# Reading a nanobody interface on an L7Ae-like ribosomal protein, one mutation at a time

The target is the 50S ribosomal protein L7Ae-like protein from Bacillota.

Target sequence: MPHRLDKSQKVVGAKQTLKAIEAGEAELVYLAQNADEHVTGPIRRECEANGIDIVEVETMTELGKACSIEVGAAVATVIKPTFS

Starting nanobody, numbered sequentially along the chain: QVQLVESGGGLVQAGGSLKVSCAASGRTSSIVDMAWFRQAPGKEREFVSGILFFGDTYYADSVKGRFTISRDNTKNTVSLQMDSLKPEDTAVYYCAARPTLSFDLENQGKFNYWGQGTQVTVSS

The two are predicted to dock like this:
Amino acid sequence: MPHRLDKSQKVVGAKQTLKAIEAGEAELVYLAQNADEHVTGPIRRECEANGIDIVEVETMTELGKACSIEVGAAVATVIKPTFS
Amino acid sequence: QVQLVESGGGLVQAGGSLKVSCAASGRTSSIVDMAWFRQAPGKEREFVSGILFFGDTYYADSVKGRFTISRDNTKNTVSLQMDSLKPEDTAVYYCAARPTLSFDLENQGKFNYWGQGTQVTVSS
């Protein structure tokens, strides 16, 4: 199954997502369509610049549900697996 | 600019099995959720089965235990294996897709891409 938020290493939130993108650790970014563009806009630009795929989620409530948390989420990011 | 093409429809006897498939072409990387709907003559189109981007599967009560949805990520296809077919399963089966993840798979209005349909006929 591709990149399940409830079964993968992940970060939730724009700040942690930007850090993950900058560190080259982000595999896939989920964005809620009803989130504030001030939050999601910078994330979209960084994903495009770094070739990171984006999956759109209809609402923050549904993204939170996909993350198995009791609150909504605007942004969540799957972290690349660690291999040695 | 996504195109969906169904295949595998046909005539089958009650109790038999049939597999329908849906191939996506075009900007297939934009496809997130996929589903099957069906429409019998004189009836409204109804949800049959859906599969989320994560691979979680959902079924209408009328087909649970008899139908199995699956998705082939390498070929951008979704398939519906239909076992223990009944005459009431006779319908045109439509493949649908959308570019947004949503747990509301039963609402046909939330699907952006539709195939032309494939006829499934179950004789007694």

All the structures here are computed, and the effect of each mutation is likewise inferred from how a structure prediction model judges the interface, not from any measurement.

1. The first variant is D56N, in CDR2 of the nanobody. In the starting design, D56 forms a salt bridge with the target's R4, a positively charged loop residue. Asparagine is almost the same size as aspartate and can still hydrogen bond, but it carries no charge. Is a polar side chain of the right size enough opposite an arginine?

Prediction: No. Predicted affinity decreases sharply, and D56 stays. The model no longer settles on a confident placement, so N56 has no contacts to read. The likely reason is the missing negative charge, without which the salt bridge to R4 cannot form.

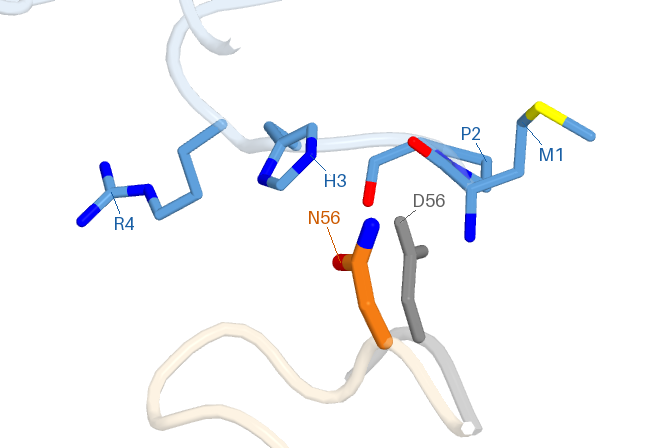
Close-up of D56N near the target's M1, P2, H3 and R4, with the old side chain in gray, the new one in orange and the target's residues in blue. Each close-up shows one of several predicted models, with close polar atoms joined by dashes; the text counts only contacts that most of the models share.

2. Next comes F103L, in CDR3. F103 makes a backbone hydrogen bond to the target's E62, and its ring lies against E62, K65 and A66 on a helix. Leucine is also hydrophobic, but it is smaller and has no aromatic ring. Can it cover the same stretch of helix?

Prediction: The mutation is expected to be very harmful, and the current lead keeps F103. The modelled complex loses its confident pose, which leaves the new contacts unknown. One plausible reading is that leucine offers too little surface to replace the flat ring.

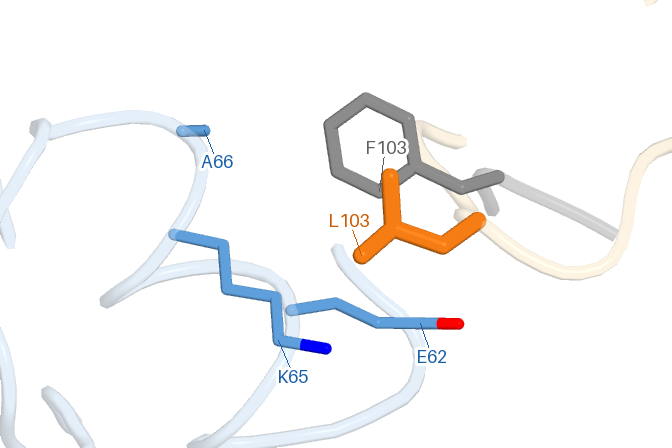
Close-up of F103L beside the target's helix residues E62, K65 and A66.

3. V32Y changes CDR1. V32 is a small hydrophobic residue that touches the target's V55, on a strand. Tyrosine brings a large ring and a hydroxyl group, so it could reach further across the surface, provided there is space for it. Does the extra reach pay off?

Prediction: It does not; predicted affinity drops by a large margin, and V32 is retained. No reliable pose comes with the variant, so there is no new contact to point to. Tyrosine's bulk is the probable problem at a spot where a small side chain already meets V55.

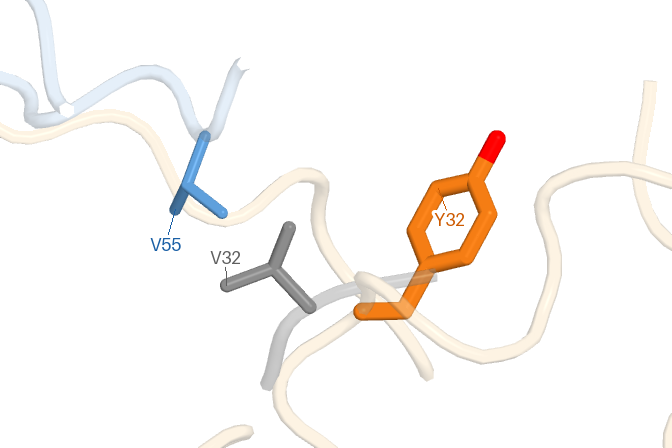
Close-up of V32Y, laid onto the earlier design's pose, near the target's V55.

4. F53W swaps one aromatic residue for a larger one in CDR2. F53 sits against L28, Y30 and V55, three residues on the target's strands. Tryptophan adds a second ring and a group able to hydrogen bond. Is a bigger aromatic side chain a better fit for this hydrophobic patch?

Prediction: The mutation is predicted to be strongly harmful, so F53 remains in the lead. Here the new contacts can be seen: W53 still meets Y30 and V55, gains P2 and hydrogen bonds to Y30, but loses L28. The larger side chain probably cannot settle where phenylalanine did, and the added hydrogen bond does not make up for it.

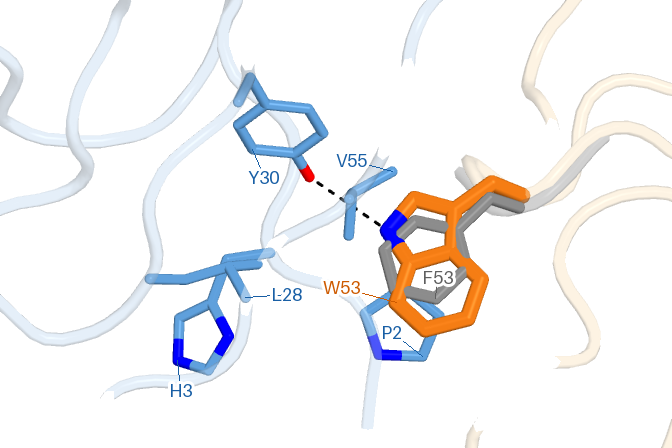
Close-up of F53W with the target's P2, H3, L28, Y30 and V55.

5. F103Q returns to the CDR3 position that faces the target's helix. In the current lead, F103 has its backbone hydrogen bond to E62 and its ring against E62, K65 and A66. Glutamine is polar and flexible, and could in principle hydrogen bond with the charged residues there. Would polarity serve better than a ring?

Prediction: Predicted affinity falls steeply, and F103 is kept. The model finds no dependable arrangement for this variant. As with leucine at this position, the loss of the aromatic ring is the simplest explanation.

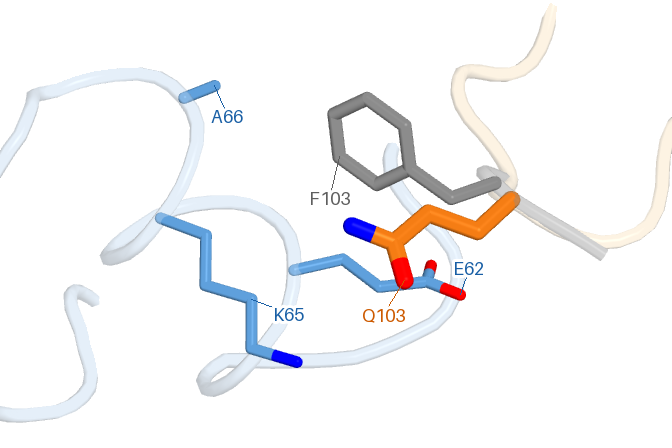
Close-up of F103Q beside the target's E62, K65 and A66.

6. L101R is a mutation in the middle of CDR3. L101 hydrogen bonds, backbone to backbone, with the target's E56 and E58, while its side chain rests on V57. Arginine is long and positively charged, and this part of the target is rich in glutamates. Does a positive charge find a partner here?

Prediction: Not in the model, which expects a severe loss of affinity. L101 stays in place, and with no trustworthy pose it is unclear where R101 would go. A charged side chain is probably a poor substitute for a hydrophobic one that lies against V57.

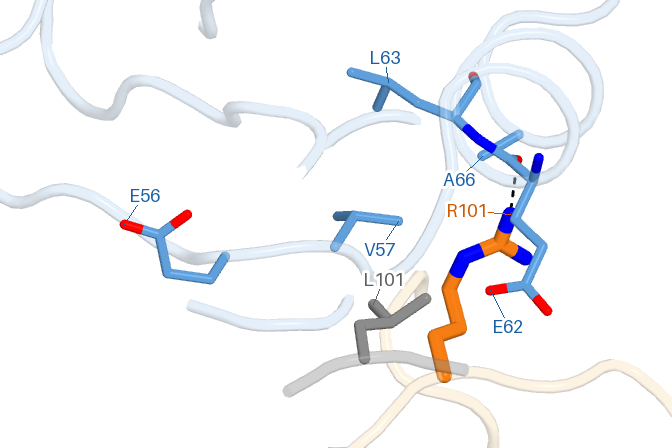
Close-up of L101R around the target's E56, V57, E62, L63 and A66.

7. L101Y tries an aromatic residue at the same position. The starting point is unchanged: backbone hydrogen bonds to the target's E56 and E58, and a leucine side chain on V57. Tyrosine is uncharged and partly hydrophobic, but larger and more rigid than leucine. Could a ring cover V57 equally well?

Prediction: This variant, too, is computed to be far weaker, and the lead does not change. Its interface is not modelled with confidence, so the contacts offer no direct explanation. The size and shape of the ring may simply not suit the space that leucine fills.

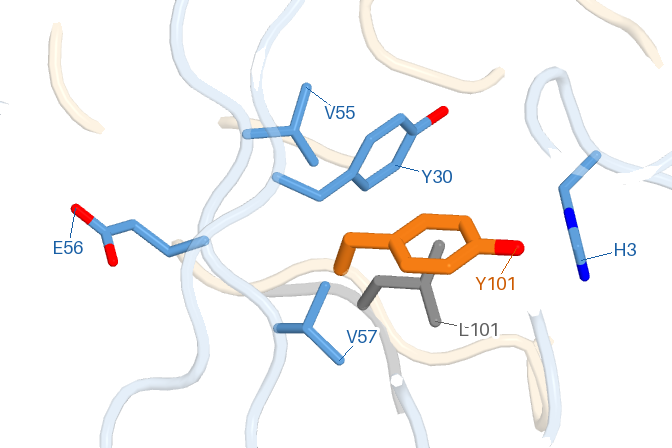
Close-up of L101Y with the target's H3, Y30, V55, E56 and V57.

8. D56Y goes back to the CDR2 residue that forms a salt bridge with the target's R4. Tyrosine gives up the negative charge but offers a broad ring and a hydroxyl group, a combination often useful in antibody loops. Can it build a different contact to replace the ionic one?

Prediction: It does build one, yet predicted affinity still decreases clearly, and D56 remains. Y56 turns to the target's D6, touching it and hydrogen bonding with it, while the contact with R4 disappears. The new interaction probably does not repay the lost charge pairing.

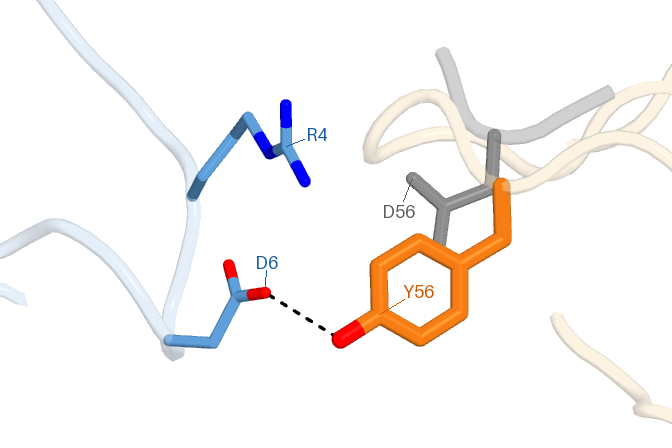
Close-up of D56Y with the target's R4 and D6.

9. F54P alters the neighbor of F53 in CDR2. F54 lies against the target's R4, Y30 and A66, a mix of loop, strand and helix. Proline is smaller, still nonpolar, and restricts the backbone more than any other residue. Will the loop tolerate it?

Prediction: The model says no, with a large drop in expected affinity, so F54 is kept. It gives no confident pose from which to read P54's surroundings. Proline's stiff backbone, its reduced surface or both could be responsible.

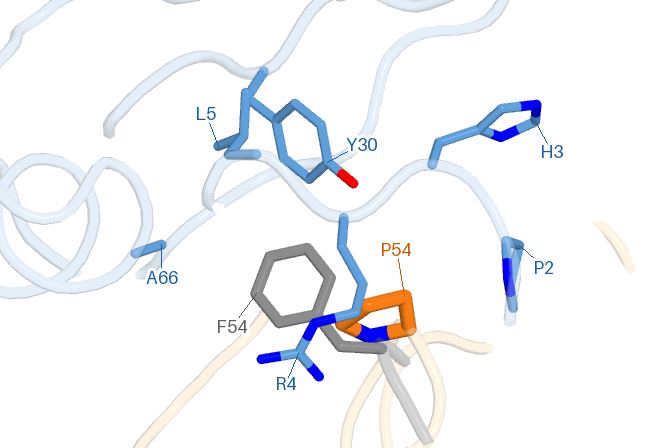
Close-up of F54P, laid onto the earlier design's pose, near the target's P2, H3, R4, L5, Y30 and A66.

10. F53S removes most of the side chain that touches the target's L28, Y30 and V55. Serine is small and polar, where phenylalanine is large and hydrophobic. How much does the interface depend on that ring?

Prediction: Heavily, by this estimate: the mutation is predicted to be very harmful, and F53 stays. The complex is no longer placed with confidence. Serine most likely leaves the hydrophobic patch uncovered, and since tryptophan also fares badly here, phenylalanine's size seems to matter as well as its greasiness.

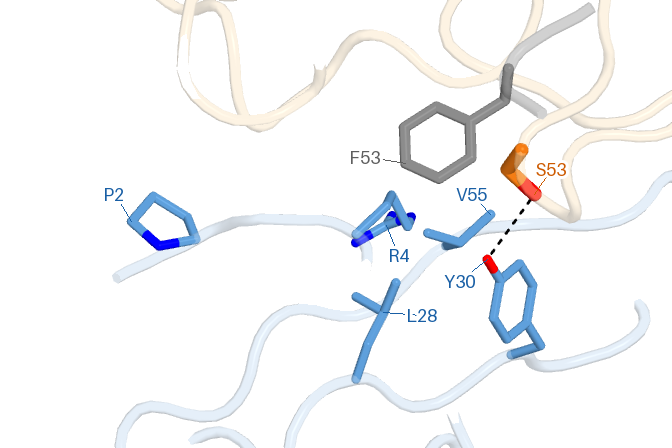
Close-up of F53S with the target's P2, R4, L28, Y30 and V55.

11. T100V is a subtle change at the start of the CDR3 contact region. T100 touches the target's V57, on a strand, and E58, in the loop that follows. Valine has nearly the same shape as threonine, but a methyl group replaces the hydroxyl. Does losing that polar group matter?

Prediction: The mutation is predicted to be helpful, with a clear gain in affinity, and V100 is carried forward in the new lead. V100 keeps V57 and E58 and also reaches Q33 and E56. A fully hydrophobic side chain is probably more at ease beside V57, where threonine's hydroxyl had no hydrogen bond to the target.

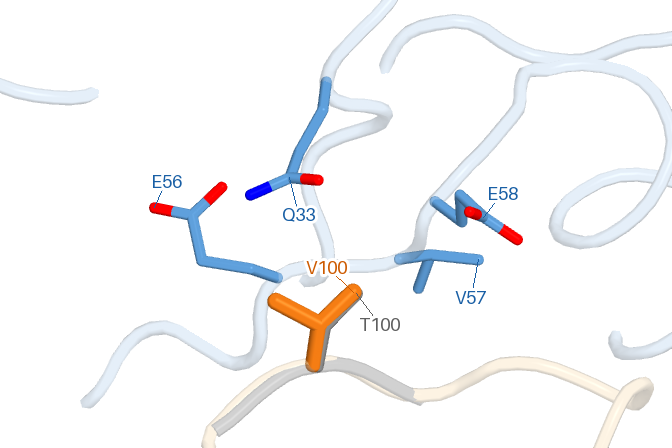
Close-up of T100V with the target's Q33, E56, V57 and E58.

12. F54I is made on the lead that now carries V100. In this design, F54 has a backbone hydrogen bond to the target's R4, and its side chain touches R4 and A66. Isoleucine is hydrophobic but smaller, branched and not aromatic. Is the ring needed at this position?

Prediction: Apparently not. Predicted affinity increases clearly, and the lead now holds both V100 and I54. The backbone hydrogen bond to R4 survives, the side chain meets Y30 and A66, and the neighboring F53 gains contact with H3. A compact aliphatic side chain may fit better here, though these modest changes explain the gain only in part.

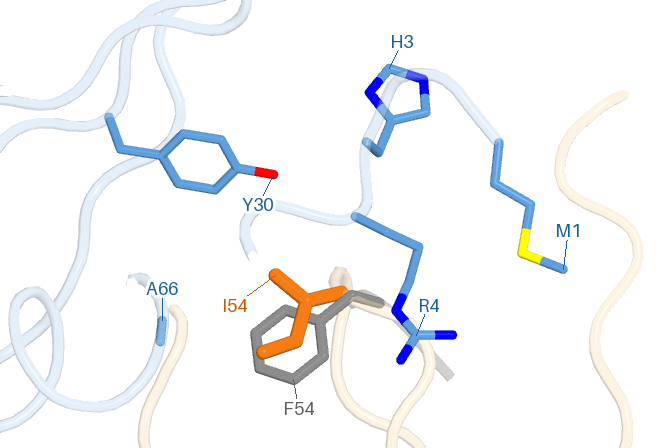
Close-up of F54I with the target's M1, H3, R4, Y30 and A66.

13. L101A trims the central CDR3 leucine down to a methyl group. L101 still hydrogen bonds through its backbone to the target's E56 and E58 and covers V57 with its side chain. Alanine could keep the backbone pattern, so the mutation asks what the rest of the side chain contributes. Are the backbone bonds enough?

Prediction: They do not appear to be. The variant is expected to bind far more weakly, and L101 remains. No confident pose emerges, so whether those bonds persist is unknown. Alanine is probably too small to cover V57.

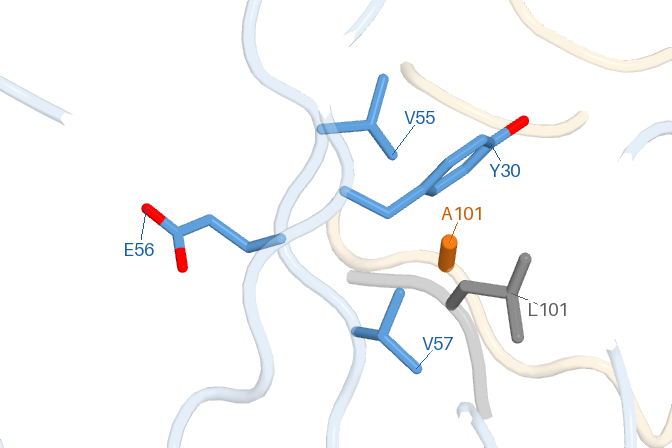
Close-up of L101A with the target's Y30, V55, E56 and V57.

14. L101K places a positive charge at this position in the improved lead. L101's contacts are the same as before: E56 and E58 through the backbone, V57 through the side chain. Lysine has a long, flexible chain with a charged tip, and glutamates are close by. Might it do what arginine could not?

Prediction: Predicted affinity again collapses, and the lead keeps its leucine. The model cannot place the variant reliably. The likely cause is the one suggested for arginine: a charged group suits a hydrophobic contact poorly, even with acidic residues nearby.

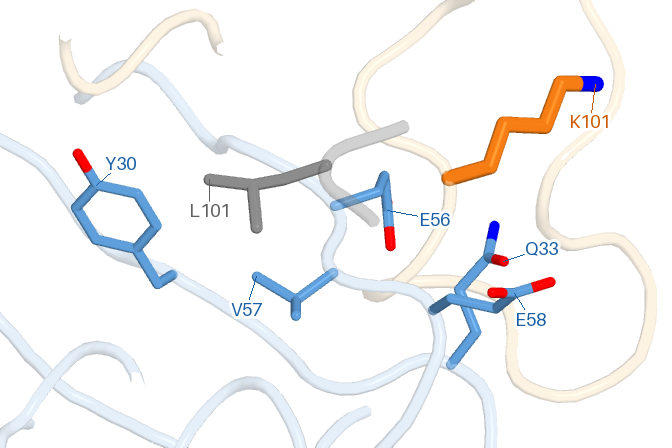
Close-up of L101K, laid onto the earlier design's pose, with the target's Y30, Q33, E56, V57 and E58.

15. L101Y appears a second time, now alongside V100 and I54. The leucine it replaces still pairs through its backbone with the target's E56 and E58 and rests on V57. Do the two changed neighbors make tyrosine acceptable?

Prediction: The mutation remains strongly harmful by the model's estimate, and L101 is retained. Once more there is no confident pose. The changed surroundings do not rescue the ring, which fits the idea that its shape is unsuitable here.

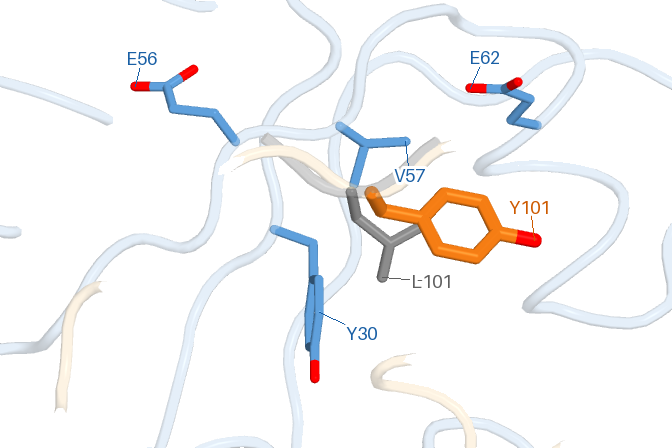
Close-up of L101Y in the later lead, with the target's Y30, E56, V57 and E62.

16. L101I is the mildest change at this position. Isoleucine has the same atoms as leucine, but its branch sits closer to the backbone. The contacts at stake are the backbone hydrogen bonds to the target's E56 and E58 and the hydrophobic contact with V57. Does moving one branch matter?

Prediction: In the model it matters a great deal: predicted affinity decreases sharply, and leucine stays. Without a confident pose, the contacts cannot show why. Since hydrophobicity and size are matched, side-chain shape is the best remaining guess.

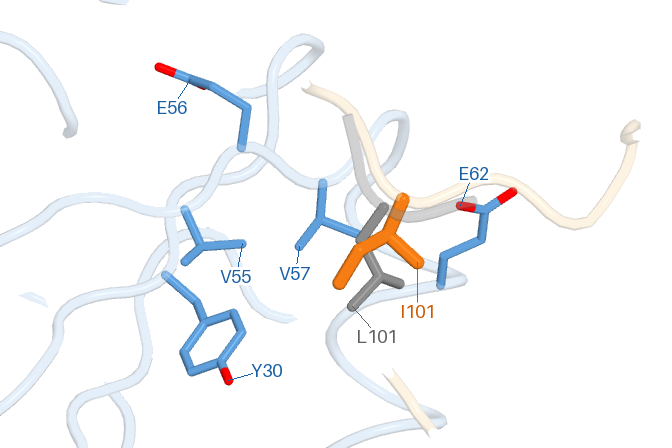
Close-up of L101I with the target's Y30, V55, E56, V57 and E62.

17. F103L is tried again, this time in the lead with V100 and I54. F103 keeps its backbone hydrogen bond to the target's E62 and its ring against E62, K65 and A66. Does leucine do any better in the new setting?

Prediction: It is still harmful, a clear decrease though not an extreme one, and F103 remains. Now a pose can be read: L103 keeps the backbone hydrogen bond and the contact with E62 but no longer touches K65 or A66. The smaller side chain probably covers too little of the helix.

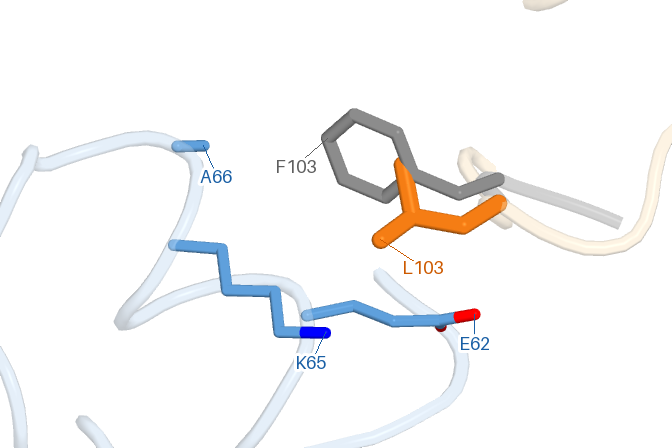
Close-up of F103L in the later lead, with the target's E62, K65 and A66.

18. S102V changes the CDR3 serine between L101 and F103. S102 hydrogen bonds with the target's E58 and E62 and also lies against E58. Valine is somewhat larger and cannot hydrogen bond through its side chain. Can a hydrophobic residue work here, as it does at position 100?

Prediction: The answer is a firm no, with a large predicted loss of affinity, and S102 is kept. The variant has no confident pose. Valine most likely fails because it offers nothing polar to two glutamates.

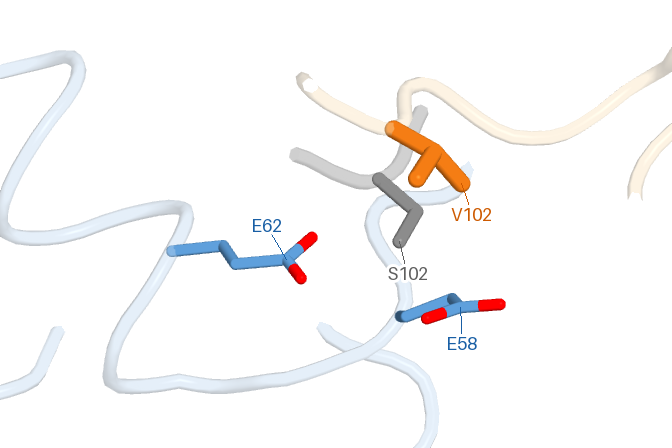
Close-up of S102V with the target's E58 and E62.

The best design overall is therefore the lead with two mutations, T100V and F54I. Its predicted affinity is far higher than that of the starting nanobody, although the model is only moderately confident in the interface.

Final nanobody: QVQLVESGGGLVQAGGSLKVSCAASGRTSSIVDMAWFRQAPGKEREFVSGILFIGDTYYADSVKGRFTISRDNTKNTVSLQMDSLKPEDTAVYYCAARPVLSFDLENQGKFNYWGQGTQVTVSS

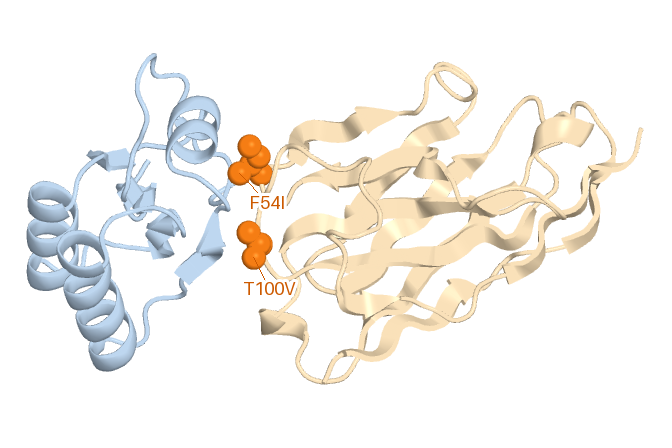
The whole final complex, with the target in pale blue, the nanobody in pale orange and the side chains that differ from the start as orange spheres.

What this target wants from a binder, as far as the predictions go, is a hydrophobic core with well-placed polar contacts around it.

CDR3 carries much of the interface. Position 101 favors leucine, over the target's V57: arginine, lysine, tyrosine, alanine and isoleucine are all predicted to be much worse, so charge, bulk, trimming and even a shifted branch are best avoided. Position 103 favors phenylalanine against the helix at E62, K65 and A66; leucine and glutamine both lose out. Position 102 favors serine, which can hydrogen bond with E58 and E62, over valine. Position 100 is different, since valine beats threonine beside V57.

In CDR2, position 53 favors phenylalanine over both the larger tryptophan and the small, polar serine. Position 54 accepts isoleucine in place of phenylalanine, but not proline. Position 56 favors aspartate, whose negative charge pairs with R4; neither asparagine nor tyrosine replaces it. In CDR1, position 32 favors valine over tyrosine near V55.

Some doubt remains. Many of the harmful variants have no confident pose, so the reasons given for them are inferences from side-chain chemistry. K110, which forms a salt bridge with the target's E58, is never varied, so its importance is untested. The predictions favor keeping the leucine, serine and phenylalanine of CDR3 and the aspartate of CDR2, and looking for gains through small hydrophobic changes like those at positions 100 and 54.